# Redesigning a two-helix minibinder against an ESAT-6-like protein

The starting design is a 79-residue minibinder whose two helices lie along the helices of its target, an ESAT-6-like protein from Arthrobacter. All structures and outcomes described here come from computational prediction and may differ from real binding.

Target sequence: MAAAEGTFDPAICAPHGFEVHDLARRVAQCADEADGVLSQLGRLLMEQWQSPAGDAYRRTLAVHMGSLRNARDALQEASAVVTRHAMELAAVTRRGF

Starting design: NKSSRKFKSILKSAKELFNKSMKKFSSALSKIISVIEEAEEEADEEEREELEEAKAALEKSAESLEEAEEFFERLIANA

Residues belong to the binder unless marked as the target's. The first helix runs from Phe7, against target His16, Val20 and Leu89, to Glu42, against target Trp49. The second returns past target Leu44, Val37 and Cys30 to Leu23. The interface is largely hydrophobic, with polar links that include a hydrogen bond from Ser64 to target Glu33 and a salt bridge from Arg74 to target Glu19.

Each design is made from, and compared with, the best one so far, called the parent sequence.

## F18I/A28F/A54L/F71K

Phe18 rests on target Val27 and Leu75, Ala28 on target Ser67 and Leu68, and Phe71 on target Glu19, Asp22, Leu23 and Arg26. Ala54 only grazes the surface around target Leu41. With these mutations, the predicted complex seems far more loosely bound.

No reliable pose emerges. Removing two aromatic rings while enlarging two alanines may spoil the fit, but the effects cannot be separated.

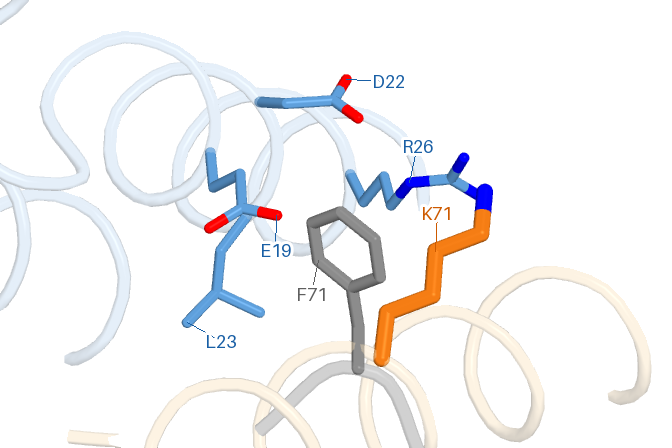
F71K, laid onto the parent's pose beside target Glu19, Asp22, Leu23 and Arg26, with the old side chain gray, the new one orange and target residues blue. Dashes in these pictures mark polar contacts in a single prediction; the discussion ignores those that don't recur across predictions.

## A28M

Here Ala28, whose methyl group faces target Ser67 and Leu68, changes alone. This binder is predicted to bind much more weakly than the parent sequence.

Methionine reaches only target Ser67. The pose shifts, and Ser21, Lys24 and Ala43 lose contacts. The helices probably approach too closely here to accommodate a long side chain.

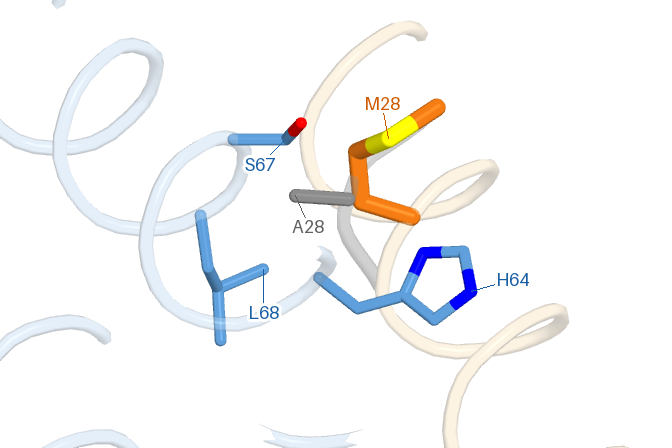
A28M with target His64, Ser67 and Leu68.

## I32F

Ile32 sits among target Leu41, His64 and Leu68. As a result of I32F, much of the predicted affinity is lost.

The ring keeps those neighbors and adds target Leu61, but Phe18 loses target Val27, and Ser21 and Phe71 also give up contacts. A rigid ring in a space suited to isoleucine may lever the helices out of position.

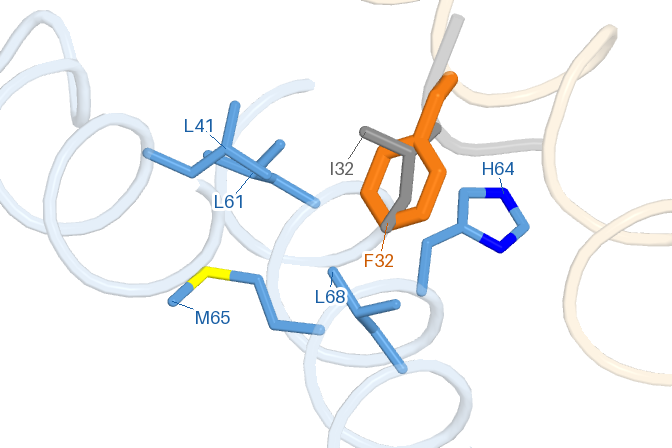
I32F among target Leu41, Leu61, His64, Met65 and Leu68.

## I10Y/A39W/S61K/L65F

Ile10 meets target His85, Ala39 meets target Tyr57, and Leu65 lies against target Cys30 and Leu75. Ser61 brushes target Glu33 and Ala34. Given these mutations, the binder is expected to bind far worse.

Tyr10 retains target His85, Trp39 spreads over target Trp49, Ala53, Ala56 and Tyr57, and Lys61 reaches target Val37. Phe65 trades target Leu75 for Glu33, while Glu42, Ala43 and Glu50 lose contacts near the binder's turn. The combined bulk may displace more useful packing than it adds.

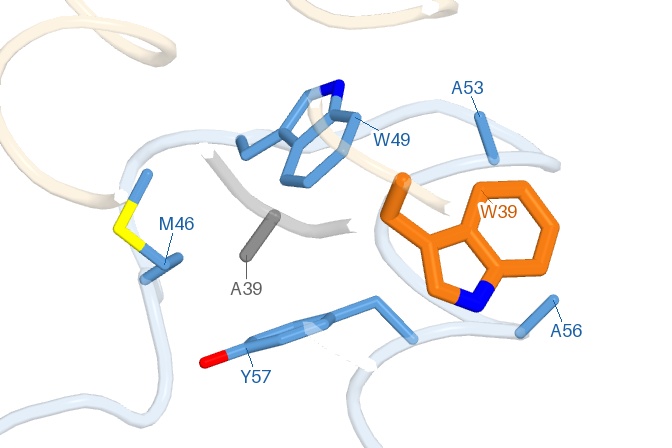
A39W with target Met46, Trp49, Ala53, Ala56 and Tyr57.

## K60L

Lys60 makes only glancing contact with target Glu33. Against the parent sequence, K60L sharply lowers predicted affinity.

Leucine finds no lasting partner. The lysine may offer favorable charge near the glutamate, or simply suit an exposed position, but the contacts do not explain so large an effect.

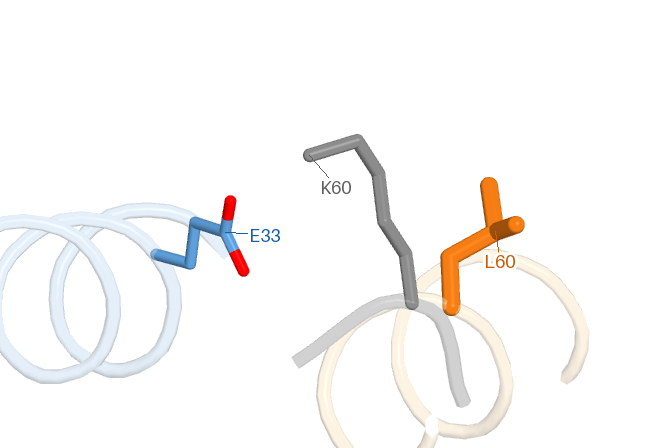
K60L near target Glu33.

## F25M/A54I/L58V/N78L

Phe25 covers target Leu68 and Ala71, and Leu58 leans on target Val37. Ala54 lies lightly near target Leu41, as does Asn78 near target His16. With these mutations, the modelled complex seems much less tightly bound.

The model cannot place the binder with confidence. Losing the ring at 25, shortening 58 and crowding 54 are all plausible causes.

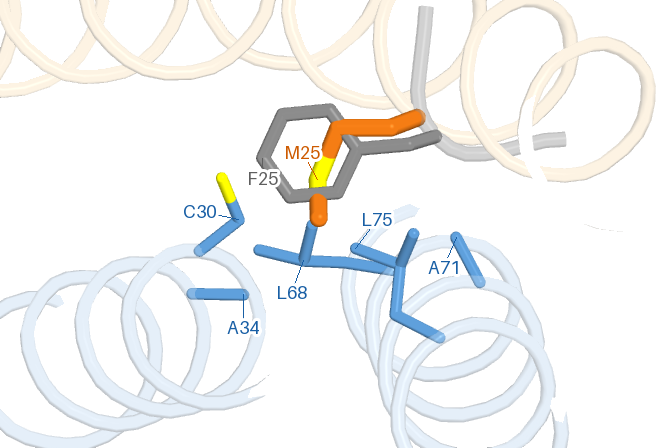
F25M with target Cys30, Ala34, Leu68, Ala71 and Leu75.

## I10S/S21F/L65W/F71E

Ser21 touches target Ala74 and Leu75 and hydrogen-bonds to the Ala74 backbone. Ile10 contacts target His85, Leu65 target Cys30 and Leu75, and Phe71 the patch around target Leu23. This binder is computed to bind far more weakly than its parent.

Again there is no dependable pose. Phenylalanine may be too large for position 21, and Glu71 would bring negative charge toward target Glu19 and Asp22, though neither is tested alone.

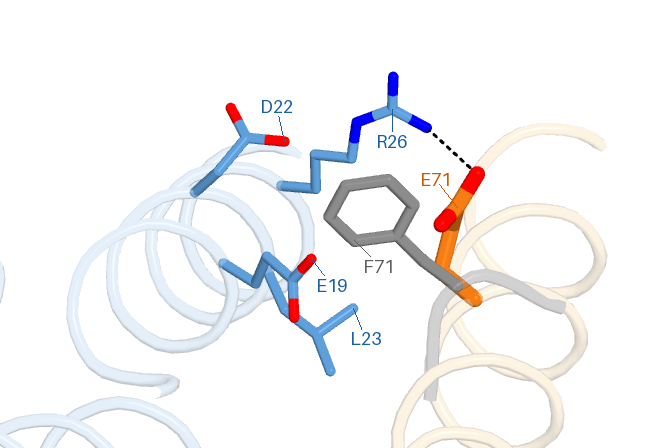
F71E with target Glu19, Asp22, Leu23 and Arg26.

## A68F

Ala68 falls just short of firm contact with target Leu23 and Val27. As a result of A68F, predicted affinity is lost.

The ring reaches target Arg26, Val27 and Cys30. Although a few contacts form elsewhere, nearby Leu65 loses target Leu75 and Phe71 loses target Glu19. There appears to be space here, but perhaps less than phenylalanine needs.

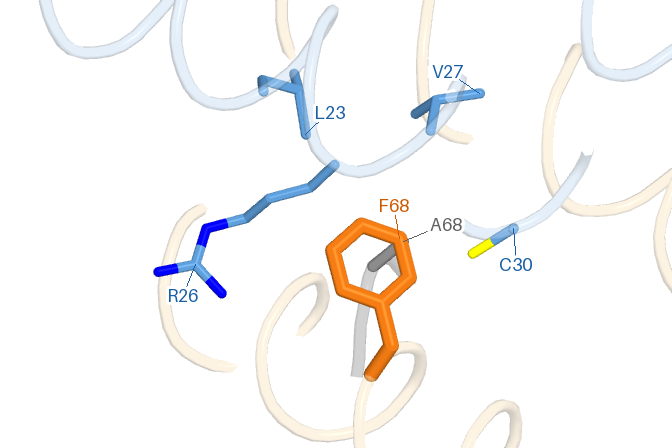
A68F with target Leu23, Arg26, Val27 and Cys30.

## A28I

Ala28, against target Ser67 and Leu68, now becomes a branched residue. If the binder is given A28I, it is predicted to bind much worse.

Isoleucine touches the same residues, so the contacts alone give no explanation. Together with A28M, the result suggests that this position needs a small side chain.

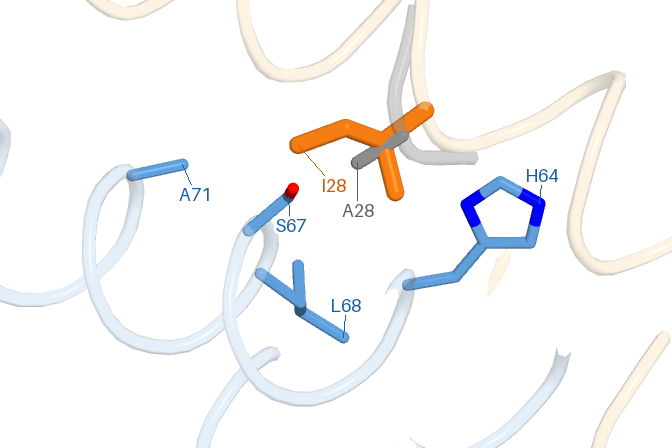
A28I with target His64, Ser67, Leu68 and Ala71.

## S21A

Ser21 lies against target Ala74 and Leu75, its hydroxyl bonded to the Ala74 backbone. With the parent sequence as the baseline, S21A raises predicted affinity.

Alanine keeps the packing and gives up the hydrogen bond. That bond may not have repaid the cost of burying a hydroxyl among nonpolar groups, and alanine also favors a helix more than serine does. S21A joins the parent sequence.

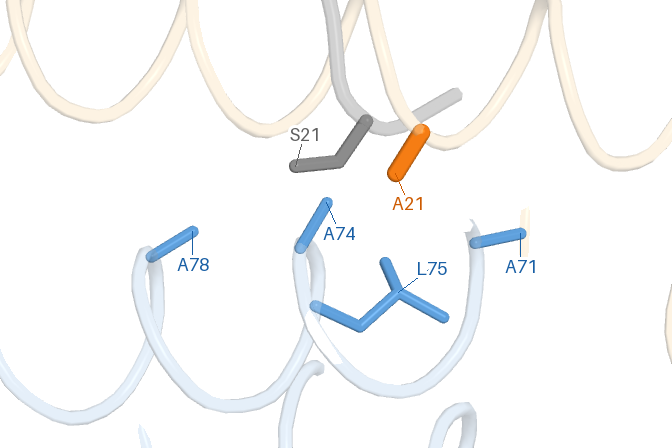
S21A with target Ala71, Ala74, Leu75 and Ala78.

## F25Y/K31E/A68G/L75F

In the new parent, Phe25 contacts target Leu68, Lys31 target His64, and Leu75 target Glu19, Val20 and Leu23. Ala68 skims target Leu23 and Cys30. With these mutations, the predicted complex seems more loosely bound.

Tyr25 adds target Ala34 and Ala71, and Glu31 and Phe75 keep their predecessors' partners. Gly68 scarcely reaches the target, while Lys24 and Phe71 lose contacts. Glycine may destabilize the second helix, but its share of the loss is unknown.

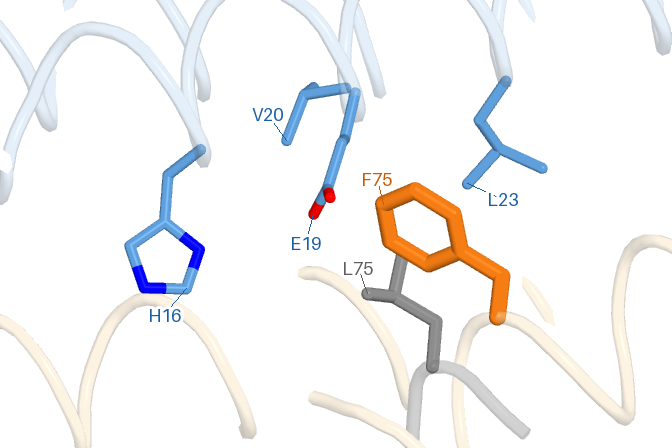
L75F with target His16, Glu19, Val20 and Leu23.

## K6R/L58I/S61G/L75M

Lys6 has no steady partner, Leu58 meets target Val37, Ser61 grazes the surface around target Ala34, and Leu75 covers target Glu19, Val20 and Leu23. This binder is predicted to bind far more weakly than the parent sequence.

No convincing pose is found. Most of these mutations are conservative, but glycine and a beta-branched residue close together could weaken the second helix.

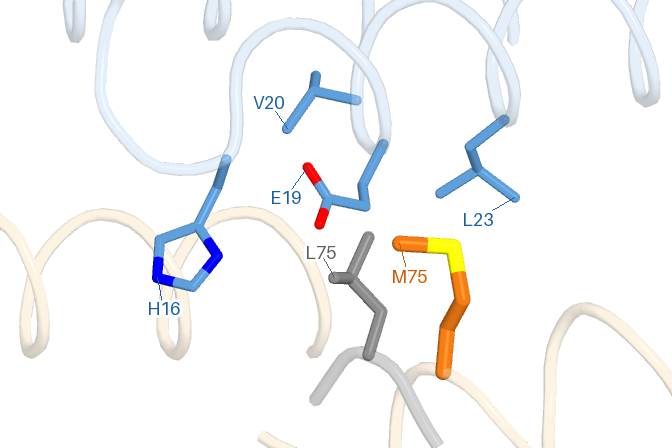
L75M with target His16, Glu19, Val20 and Leu23.

## F25Y/E38D/E50T/L75H

Phe25 rests on target Leu68, Glu38 brushes target Trp49, and Glu50 touches target Leu44. Leu75 again starts against target Glu19, Val20 and Leu23. These mutations bring a large loss of predicted affinity.

Tyr25 extends to target Ala34, Ala71 and Leu75, Thr50 holds its contact, and Asp38 has none. His75 keeps only target Glu19. Uncovering the hydrophobic target Val20 and Leu23 is a likely contributor.

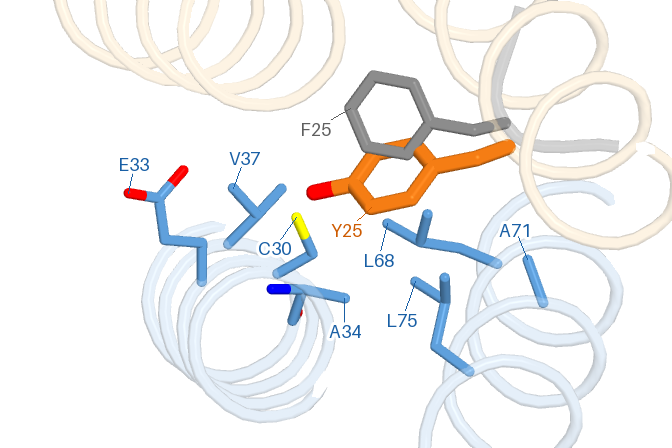
F25Y with target Cys30, Glu33, Ala34, Val37, Leu68, Ala71 and Leu75.

## S61H

Ser61 sits at the edge of contact with target Glu33, Ala34 and Val37. Given S61H, the binder is expected to bind about as well as before.

Histidine hydrogen-bonds to target Glu33 and packs against target Val37, and Lys6 gains a salt bridge to target Glu88. However, Ser64 loses its own bond to target Glu33, and Leu65 loses target Leu75. These exchanges appear to cancel, and the parent is kept.

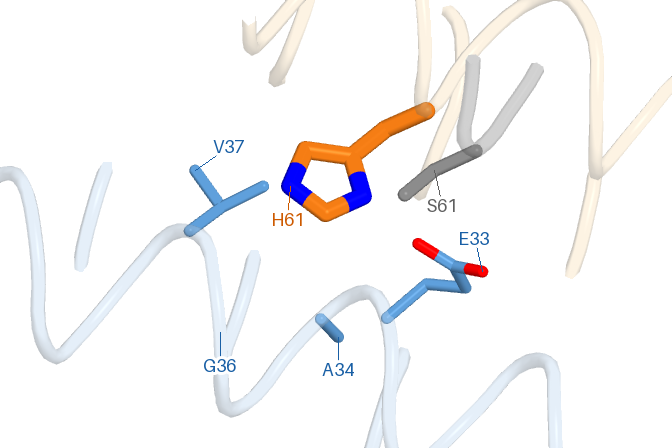
S61H with target Glu33, Ala34, Gly36 and Val37.

## A68V

Ala68 lies just off target Leu23 and Cys30. Relative to the parent sequence, A68V raises predicted affinity.

Valine packs against target Arg26, presumably along the nonpolar part of its side chain. Phe71 loses target Glu19, as it does with A68F, but Leu65 now keeps target Leu75. A modest enlargement seems to fill the space without crowding it. A68V is carried forward with S21A.

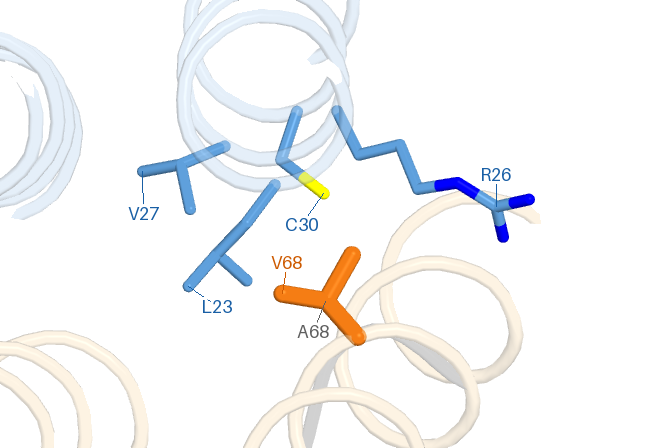
A68V with target Leu23, Arg26, Val27 and Cys30.

## S3Q/F18L/L65W/F72W

Ser3 grazes target Leu89 and Thr93. Phe18 contacts target Val27 and Leu75, Leu65 target Cys30 and Leu75, and Phe72 target Leu23 and Val82. With these mutations, the modelled complex seems about as tightly bound.

Gln3 meets target Pro15, and Leu18 largely withdraws. Trp65 adds target Ala71 and Arg72, and Trp72 adds target Ala78, so the larger rings may compensate for the one removed. L65W is evidently tolerable in this setting, but the parent stays unchanged.

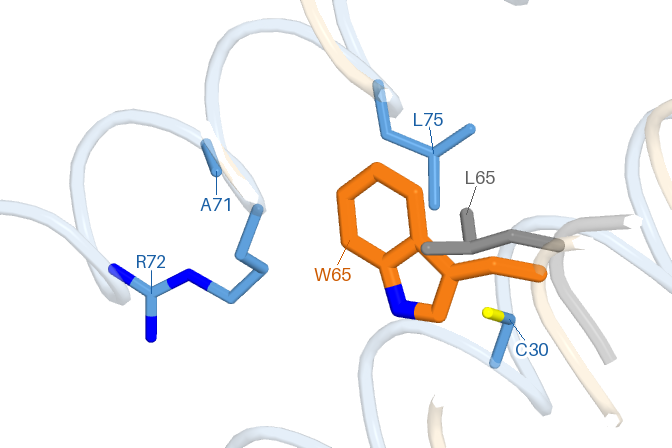
L65W with target Cys30, Ala71, Arg72 and Leu75.

## F7V/K24E/F25W/A79K

Phe7 touches target His16, Val20 and Leu89, Lys24 target Ala71, and Phe25 target Leu68 and Ala71. Ala79 brushes target His16. This binder is predicted to bind about as strongly as the parent sequence.

Val7 keeps only target Leu89, while Glu24 and Lys79 contact much what their predecessors did. Trp25 leaves target Ala71 and reaches target Ala34 and Val37. Gains and losses may balance, and none of the mutations is retained.

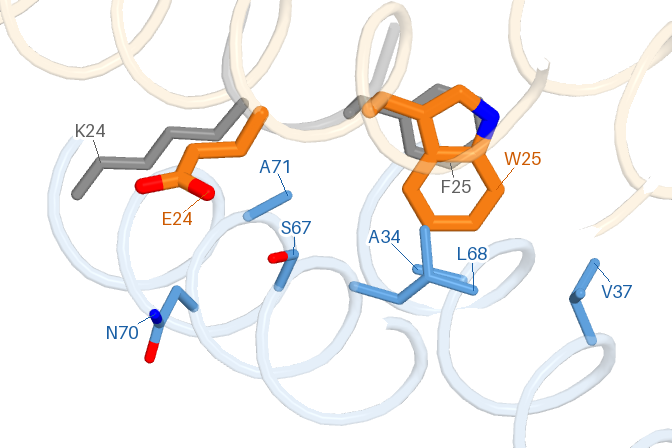
F25W and K24E with target Ala34, Val37, Ser67, Leu68, Asn70 and Ala71.

## K6A

Lys6 makes no persistent contact with the target. As a result of K6A, predicted affinity is essentially neither gained nor lost.

Alanine just reaches target Leu89, which Ile10 now contacts in place of Phe7. Position 6 seems peripheral, and the parent keeps its lysine.

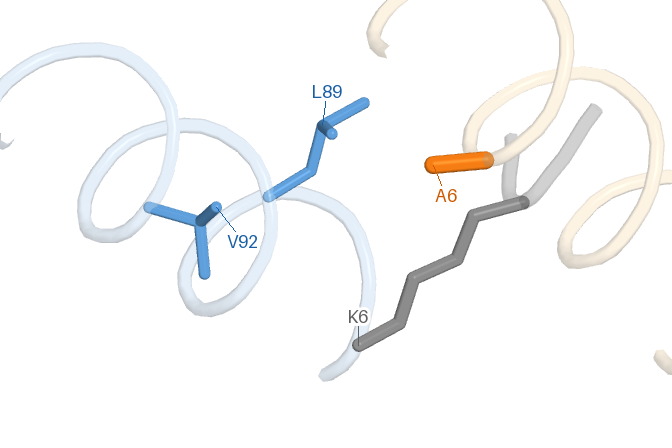
K6A near target Leu89 and Val92.

## S3L/S4R/F7S/K24I

Ser3 lightly touches target Leu89 and Thr93, and Ser4 has no steady partner. Phe7 lies against target His16, Val20 and Leu89, and Lys24 against target Ala71. If the binder is given these mutations, it is predicted to bind better.

Leu3 packs on target Cys13 and Leu89, Arg4 grazes target Ile12, and Ser7 hydrogen-bonds to target His16 and His85. Ile24 covers target Ser67 and Ala71. Leu11, Ala14 and Ala21 gain contacts, while Leu17 and Ala28 lose some. Leucine may take over the ring's hydrophobic role while serine satisfies the histidines, although no single mutation can be credited. All four are kept.

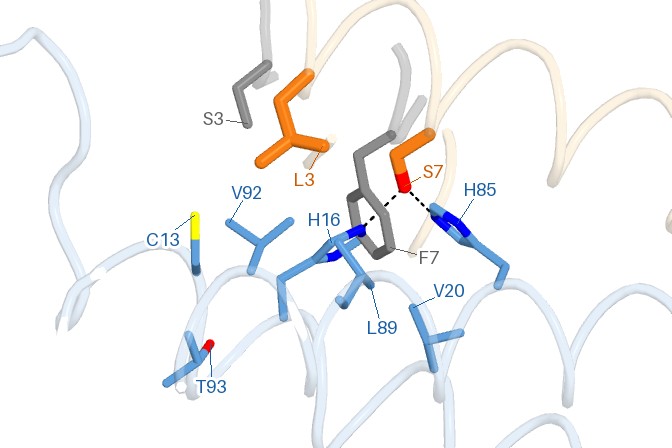
F7S and S3L with target Cys13, His16, Val20, His85, Leu89, Val92 and Thr93.

## The resulting binder

The best design overall is S3L/S4R/F7S/S21A/K24I/A68V. It has a confidently modelled interface and is predicted to bind far better than the starting design.

Final sequence: NKLRRKSKSILKSAKELFNKAMKIFSSALSKIISVIEEAEEEADEEEREELEEAKAALEKSAESLEEVEEFFERLIANA

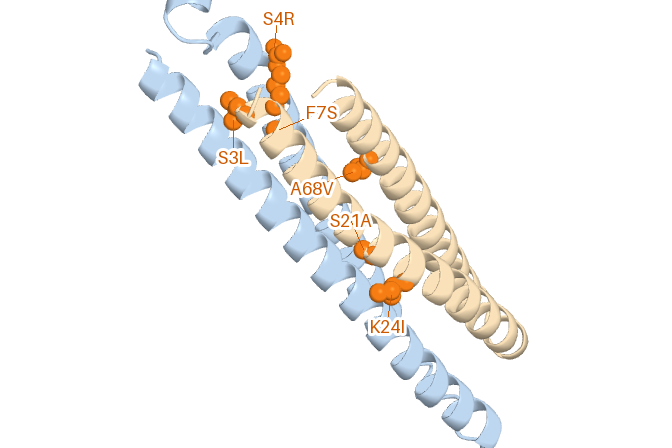
The final complex, with the target pale blue, the binder pale orange and side chains that differ from the start as orange spheres.

## What this target wants from a binder

The predictions favor a long hydrophobic interface with side chains sized to their sites. Phe18, Phe25, Ile32 and Leu65 cover target Val27, Leu41, Leu68 and Leu75, and Leu58 covers target Val37. Phe71, Phe72 and Leu75 gather around target Leu23. Many of these positions change only in combination, so their individual requirements remain uncertain.

The clearest preferences are alanine at 21 and 28, isoleucine over phenylalanine at 32, valine at 68 and lysine over leucine at 60. Leu3, Arg4, Ser7 and Ile24 are favored as a group, which pairs nonpolar contacts with a small polar residue between target His16 and His85.

The predictions argue against bulk at 28 and phenylalanine at 32 or 68. More tentatively, they disfavor glycine within the second helix and charged or polar replacements at 71 and 75. An added contact or hydrogen bond is not enough by itself, and is best judged by what happens to the rest of the interface.